Target, ATP synthase epsilon chain from Chloroflexota: MPVQFEIVTQERLVYSEKVDMVVVDGLDGRLGILPNHSQLLTGLKVSELLVRRGKIEEVFAVSGGVLDVRPDRILVLADTAEHSDEIDLKRADEARKRAEKFLETQWRAAASTAESQLDMMSALRRANVRLRVGRQRRGTLGAMTFEETS

Starting nanobody, numbered sequentially along the chain: QVQLVESGGGLVQAGGSLRLSCAASGFTSLILSRGWYRQAPGKEREFVAAILVSEPVTYYADSVKGRFTISRDNAKNTVYLQMNSLKPEDTAVYYCAVPARVSYSSRETKFYWGQGTQVTVSS

In silico complex, binder last:
């Protein structure tokens, strides 16, 4: 039996379907959530989120947020969420380059601060996730390791 | 206390190789990146290479690109600089550097420096 799954941001309902499985990175590791999963509430890392619905696999880039799991529904409340088809690969690559250039400039000038490094490392991670997700139309998504909890 | 200890310097003929190591200890704040600087006699200290801890990103000074390779062993809290095709112009004291907060509540970051290791490249 499929389970209702929704991805929501402050701006919109990104996804709402009955699904067979959701795979996502929680704070303590990558999770595979199946229907009738016991209650679970966890924060999310910036990561790829995989949805399986029959023979269809869909991938999202999600940043920040919370995963709320119940036996009859799965909810992701995310700061940002983008389907692979929505990702502007040029903008994501430009964001990666800007973050890398900023970090390089800080090193060349011996001018780094801990806060600026944290901010730019976060931006770099988000850009890398968006690039991987936007390009996954050529890759394989089915060979993932995940923990099943019911 | 914070301590950075460089090793691996020495005398080598032009075209030779050396591998520098820098072991870090006593850091209580998060270390996001590590790097190397060098200072030749009578010159300002200059950037050589840096590496990020969690992303596979490295940076190099133009003068060493293609000849030097920075790497890390996070389990040993150690950064390495492999120096190949050494030139007399590479002669300098090489310093390990780590940016870290001055204190828990401070927004100020300082580079912590090692004592340096001498590299001398003869003609």

All structures are computed, and each mutation's effect is inferred from the modelled interface rather than measured.

## Round 1: positions 33 and 111

The starting design receives p.Ser33Glu and p.Phe111Tyr, and predicted binding is greatly reduced. Both original side chains rest against target Trp107. The variant cannot be placed reliably, so its contacts are unknown. Burying a charge beside the indole may be costly, but the added hydroxyl could also contribute. The start remains the running best.

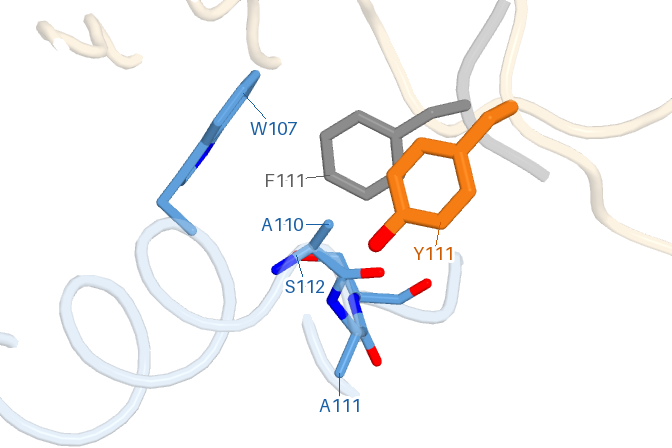
p.Phe111Tyr overlaid on the earlier pose, old side chain gray and new orange, with target Trp107, Ala110, Ala111 and Ser112 blue. These views use one predicted model apiece and draw its polar contacts as dashes; the discussion ignores those that don't recur across predictions.

## Round 2: positions 99 and 110

With p.Pro99Asn and p.Lys110Glu in CDR3, predicted binding is improved, and both are carried forward. Binder Pro99 lies against target Trp107, whereas Asn99 only grazes it and target Gln117. Position 110 goes from no stable contact to brushing target Ser112. The benefit may be indirect: binder Tyr37 gains hydrogen bonds to the target backbone at Arg108 and Ala110, and binder Val57 meets target Glu100.

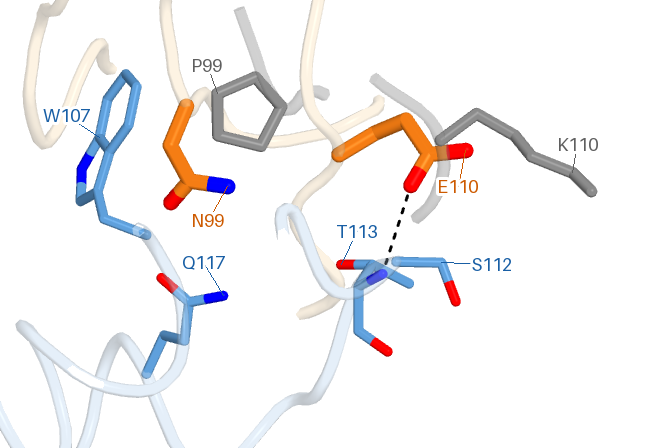
p.Pro99Asn and p.Lys110Glu with target Trp107, Ser112, Thr113 and Gln117.

## Round 3: positions 107 and 110

The variant carrying p.Arg107Ile and p.Glu110Arg ranks lower than the running best and is dropped. Binder Arg107 touches target Leu118 and forms a salt bridge with target Asp119. Isoleucine contacts target Glu115 and Leu118 but cannot pair with a charge, a plausible cause of the loss. Position 110 stays in faint contact with target Ser112.

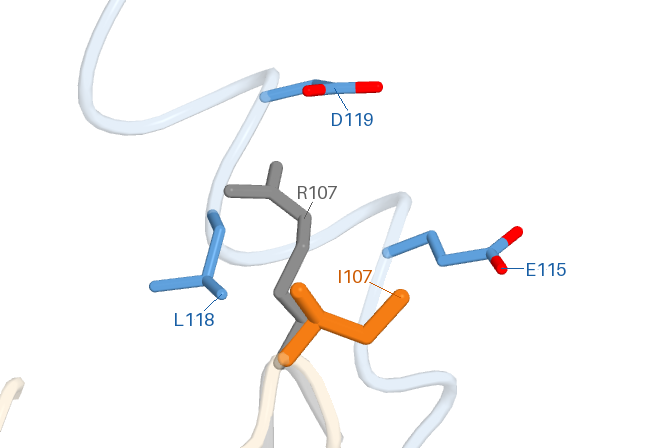
p.Arg107Ile with target Glu115, Leu118 and Asp119.

## Round 4: positions 59 and 109

Combining p.Tyr59Phe and p.Thr109Val is predicted to strengthen binding, giving a new running best. Binder Phe59 gives up a hydrogen bond to the backbone of target Glu100 but still covers Glu100, Leu103 and Glu104. Binder Val109 retains the backbone hydrogen bond with target Thr113 and adds nonpolar contact with target Leu118.

Elsewhere, binder Glu55 gains a salt bridge to target Arg125, and binder Asn99 settles against target Trp107. Shedding hydroxyls may suit these partly nonpolar surfaces, though neither mutation is tested alone.

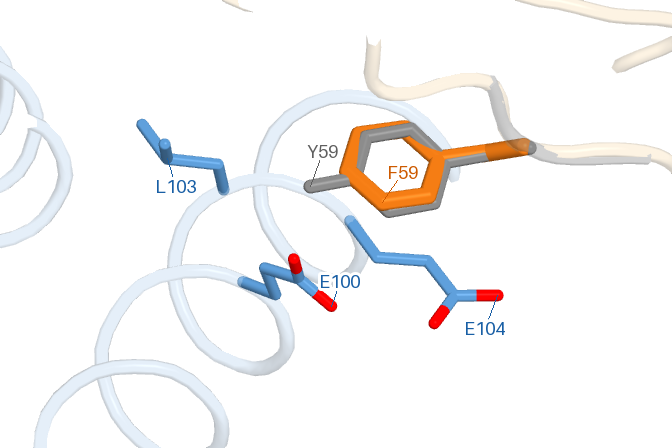
p.Tyr59Phe with target Glu100, Leu103 and Glu104.

## Round 5: positions 35 and 101

After p.Gly35Leu and p.Arg101Lys, predicted binding is weaker, so neither is kept. Leucine presses on target Trp107, which glycine hardly reaches. However, binder Ser33 loses its hydrogen bond to that tryptophan, and binder Tyr37 loses both its packing there and its bond to target Ala110. The bulk may disturb how the ring sits. Binder Lys101 also lacks arginine's contact with target Leu118.

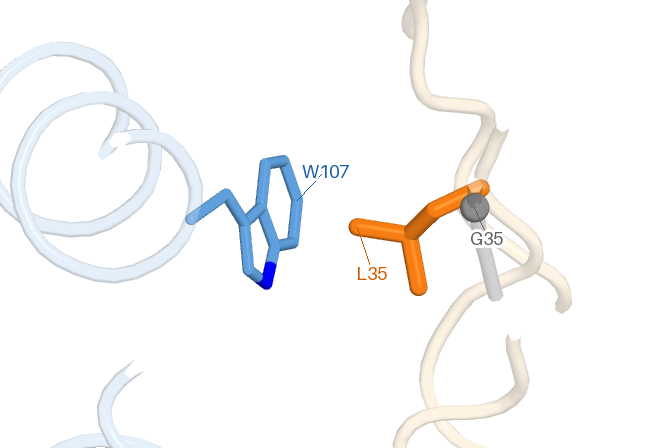
p.Gly35Leu with target Trp107.

## Round 6: positions 35 and 97

Introducing p.Gly35Arg and p.Ala97Arg gives a design that scores far below the running best and is discarded. Binder Gly35 skims target Trp107 and binder Ala97 sits against it; with the arginines, no dependable complex emerges. Two long, charged side chains probably crowd the space the indole occupies.

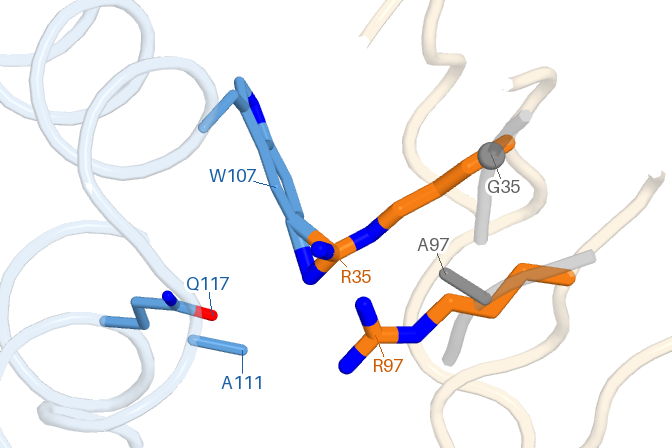
p.Ala97Arg and p.Gly35Arg with target Trp107, Ala111 and Gln117.

## Round 7: positions 33, 34 and 35

CDR1 takes p.Ser33Gly, p.Arg34Phe and p.Gly35Tyr, and predicted binding is much weaker. The running best stands. Position 33 loses its hydrogen bond and packing with target Trp107, and position 34 its faint contact, while binder Tyr35 now leans on the ring. Binder Tyr37 again loses its bond to target Ala110. As in round 5, bulk at 35 seems a poor substitute for the original contacts.

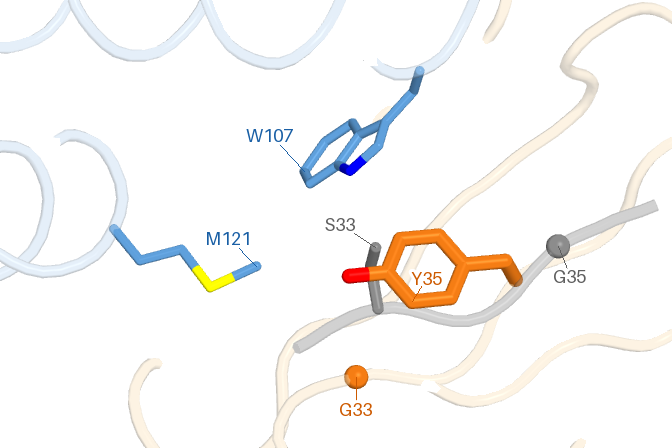
p.Gly35Tyr and p.Ser33Gly with target Trp107 and Met121.

## Round 8: positions 34, 110 and 111

The design with p.Arg34Met, p.Glu110Tyr and p.Phe111Leu ranks higher and becomes the running best. Methionine, like arginine, only grazes target Trp107. Tyrosine trades a hydrogen bond to target Ser112 for a light touch, and leucine keeps target Trp107 and Ala110 but not Ala111. Binder Tyr37 loses its bond to target Ala110, and binder Asn99 its packing against target Trp107. These contacts do not explain the gain.

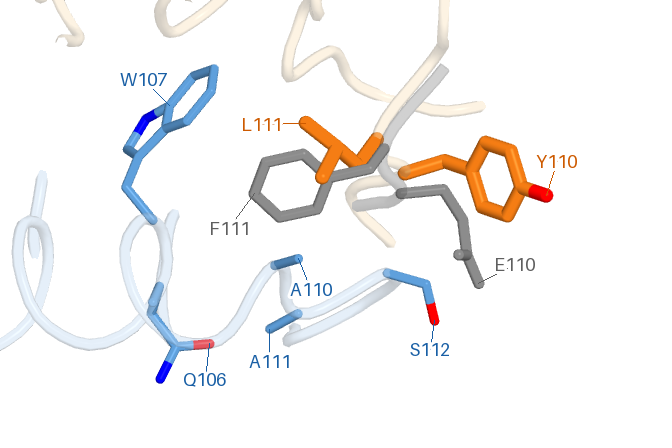
p.Phe111Leu and p.Glu110Tyr with target Gln106, Trp107, Ala110, Ala111 and Ser112.

## Round 9: positions 32, 57 and 110

Together, p.Leu32Phe, p.Val57Ala and p.Tyr110Glu are predicted to weaken binding and are set aside. Binder Leu32 spans target Gln117, Leu118 and Met121, while phenylalanine reaches only Leu118, which binder Arg101 no longer contacts. Positions 57 and 110 keep their partners, target Glu100 and Ser112. A flat ring may fit this helix less well than branched leucine.

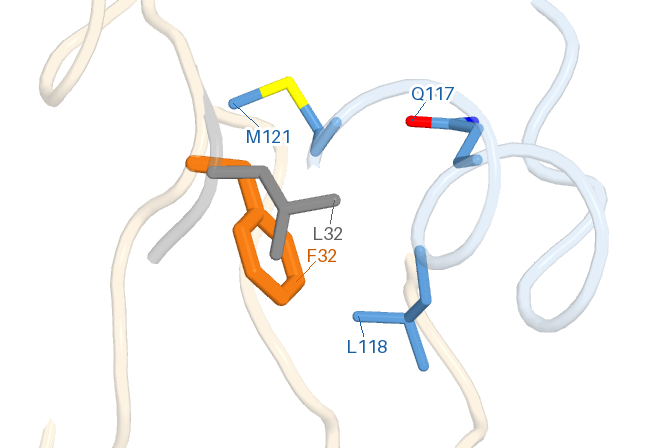
p.Leu32Phe with target Gln117, Leu118 and Met121.

## Round 10: positions 33 and 106

With p.Ser33His and p.Ser106Thr, predicted binding is sharply reduced, and neither is retained. Histidine preserves serine's hydrogen bond and packing with target Trp107 and adds a bond to target Gln117. Neither residue at 106 makes lasting contact. The contacts leave the drop unexplained, although histidine may be too large beside the indole.

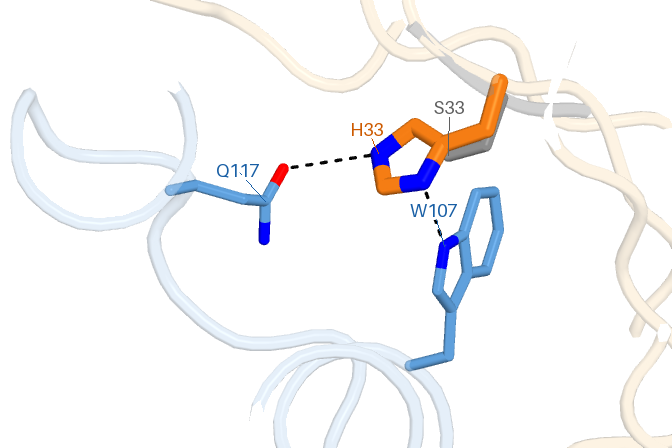
p.Ser33His with target Trp107 and Gln117.

## Round 11: positions 28 and 110

The pair p.Thr28Ile and p.Tyr110Glu leaves predicted binding essentially unchanged and is not adopted. Position 28 has no stable target contact before or after, and either residue at 110 just brushes target Ser112. Both sites appear tolerant of these swaps, even though binder Leu32 and Val109 lose contact with target Gln117 and Leu118, respectively.

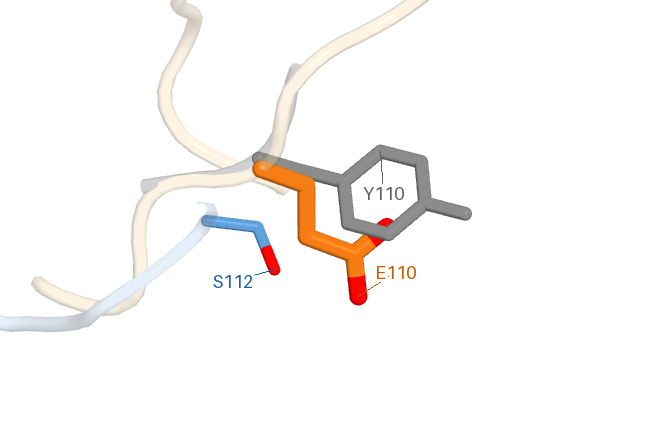
p.Tyr110Glu with target Ser112.

## Round 12: positions 55 and 109

Carrying p.Glu55Leu and p.Val109Thr, the variant scores below the running best, which stays. Leucine maintains contact with target Leu124 and Arg125 but cannot make glutamate's hydrogen bond to target Asn128. Valine nestles against target Gln117 and Leu118, whereas the more polar threonine only skims Gln117 and the preceding loop. Either loss could account for the result.

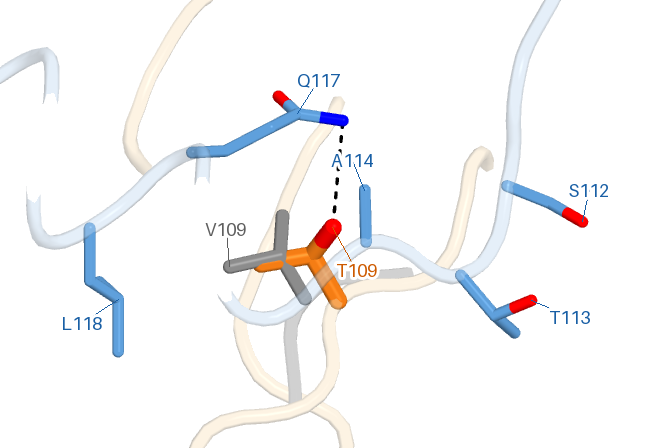
p.Val109Thr with target Ser112, Thr113, Ala114, Gln117 and Leu118.

## Round 13: positions 32, 59 and 110

When p.Leu32Phe, p.Phe59Tyr and p.Tyr110Lys are combined, predicted binding is reduced, and none is kept. Binder Phe32 holds all of leucine's partners this time, and binder Tyr59 regains its bond to the backbone of target Glu100. Position 110 shifts its light touch from target Ser112 to Thr113. The contacts offer no clear cause, though the direction agrees with rounds 4 and 9.

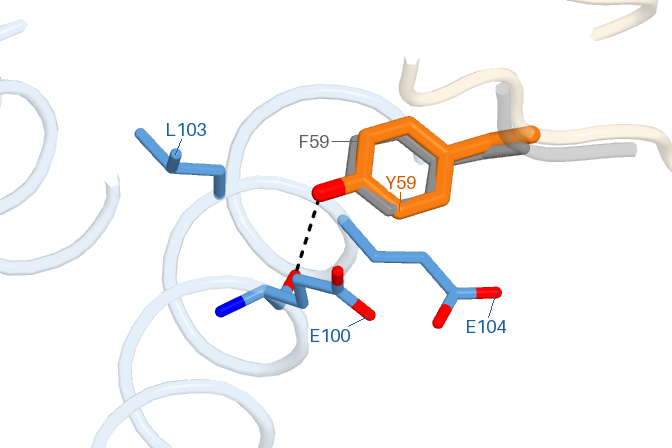
p.Phe59Tyr with target Glu100, Leu103 and Glu104.

## Round 14: positions 55, 59 and 109

A variant with p.Glu55Leu, p.Phe59Tyr and p.Val109Glu ranks far lower and is dropped. Position 55 again loses its bond to target Asn128, and binder Tyr59 exchanges packing against target Glu100 for a hydrogen bond to its backbone. Binder Glu109 bonds to target Ser116 and the backbone of Gln117 and Leu118, but lacks valine's nonpolar contact with Leu118. Those bonds may not repay the cost of burying a carboxylate.

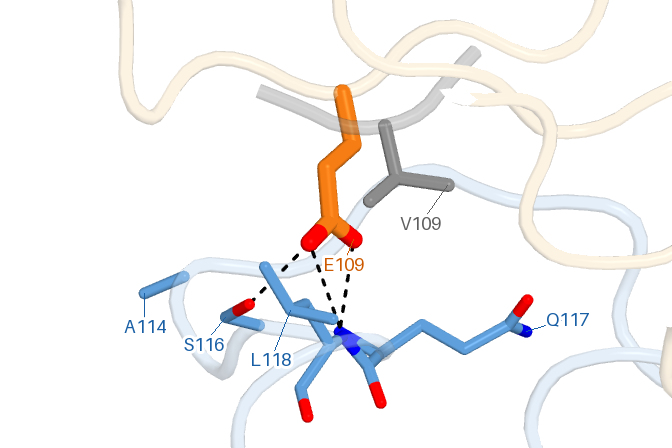
p.Val109Glu with target Ala114, Ser116, Gln117 and Leu118.

## Round 15: positions 59, 101 and 109

Applying p.Phe59Tyr, p.Arg101Trp and p.Val109His is predicted to weaken binding greatly, so the running best holds. Tyrosine restores the bond to target Glu100, and tryptophan, like arginine, touches target Leu118. Histidine leaves Leu118 for the target loop, bonding to the backbone of Thr113 and Ala114, while binder Leu32 loses target Gln117 and Leu118. Loop contacts apparently cannot replace a grip on the helix.

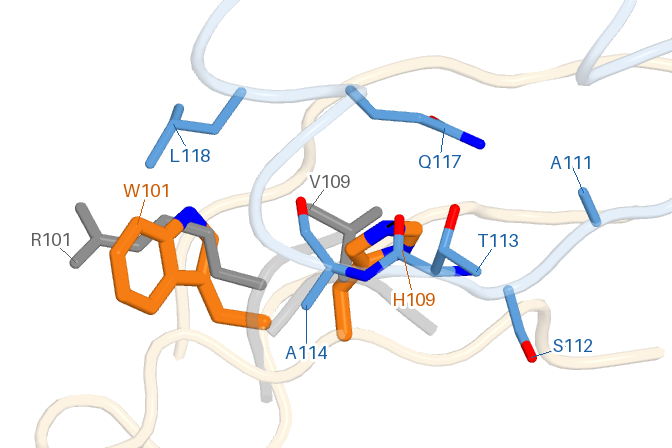
p.Val109His and p.Arg101Trp with target Ala111 to Ala114, Gln117 and Leu118.

## Round 16: positions 32 and 50

Following p.Leu32Asp and p.Ala50Phe, predicted binding is far weaker, and both are discarded. Aspartate keeps target Met121 but loses Gln117 and Leu118. Phenylalanine, like alanine, contacts target Trp107, while binder Glu55 and Phe59 lose target Leu124 and Leu103, respectively. Charge on a nonpolar patch and crowding of the indole are both plausible causes.

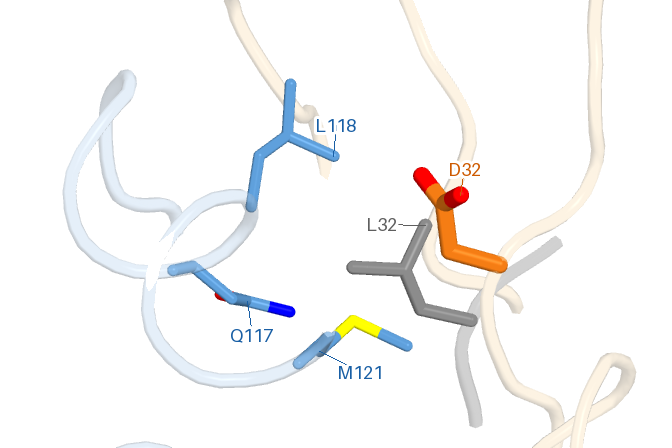
p.Leu32Asp with target Gln117, Leu118 and Met121.

## The overall best design

The round 8 design ranks far higher than the start. Relative to that sequence, it carries p.Arg34Met, p.Tyr59Phe, p.Pro99Asn, p.Thr109Val, p.Lys110Tyr and p.Phe111Leu.

Final nanobody: QVQLVESGGGLVQAGGSLRLSCAASGFTSLILSMGWYRQAPGKEREFVAAILVSEPVTFYADSVKGRFTISRDNAKNTVYLQMNSLKPEDTAVYYCAVNARVSYSSREVYLYWGQGTQVTVSS

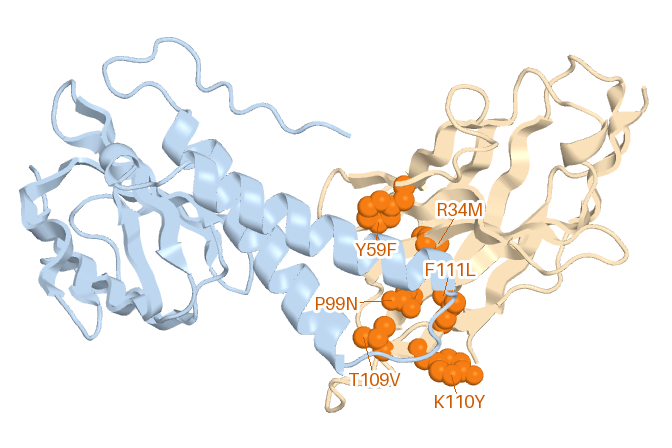
The final complex, target pale blue and binder pale orange, with side chains that differ from the start as orange spheres.

## What the predictions favor

The modelled interface centres on target Trp107. The predictions favor enclosing it with binder Tyr37, Phe47 and Leu111 while keeping binder Ser33, Gly35, Ala50 and Ala97 small, with serine supplying a hydrogen bond.

Against target Gln117, Leu118 and Met121, they favor branched nonpolar side chains, binder Leu32 and Val109. Binder Phe59 is preferred over tyrosine near target Leu103. Polar contacts that appear worth keeping join binder Arg107 to target Glu115 and Asp119, and binder Glu55 to target Asn128. Binder positions 28 and 110 seem more permissive.

Because mutations always come in groups, these preferences are inferences. Overall, the predictions argue against enlarging the small residues around target Trp107, placing polar side chains at binder positions 32 or 109, and trading nonpolar packing for extra hydrogen bonds.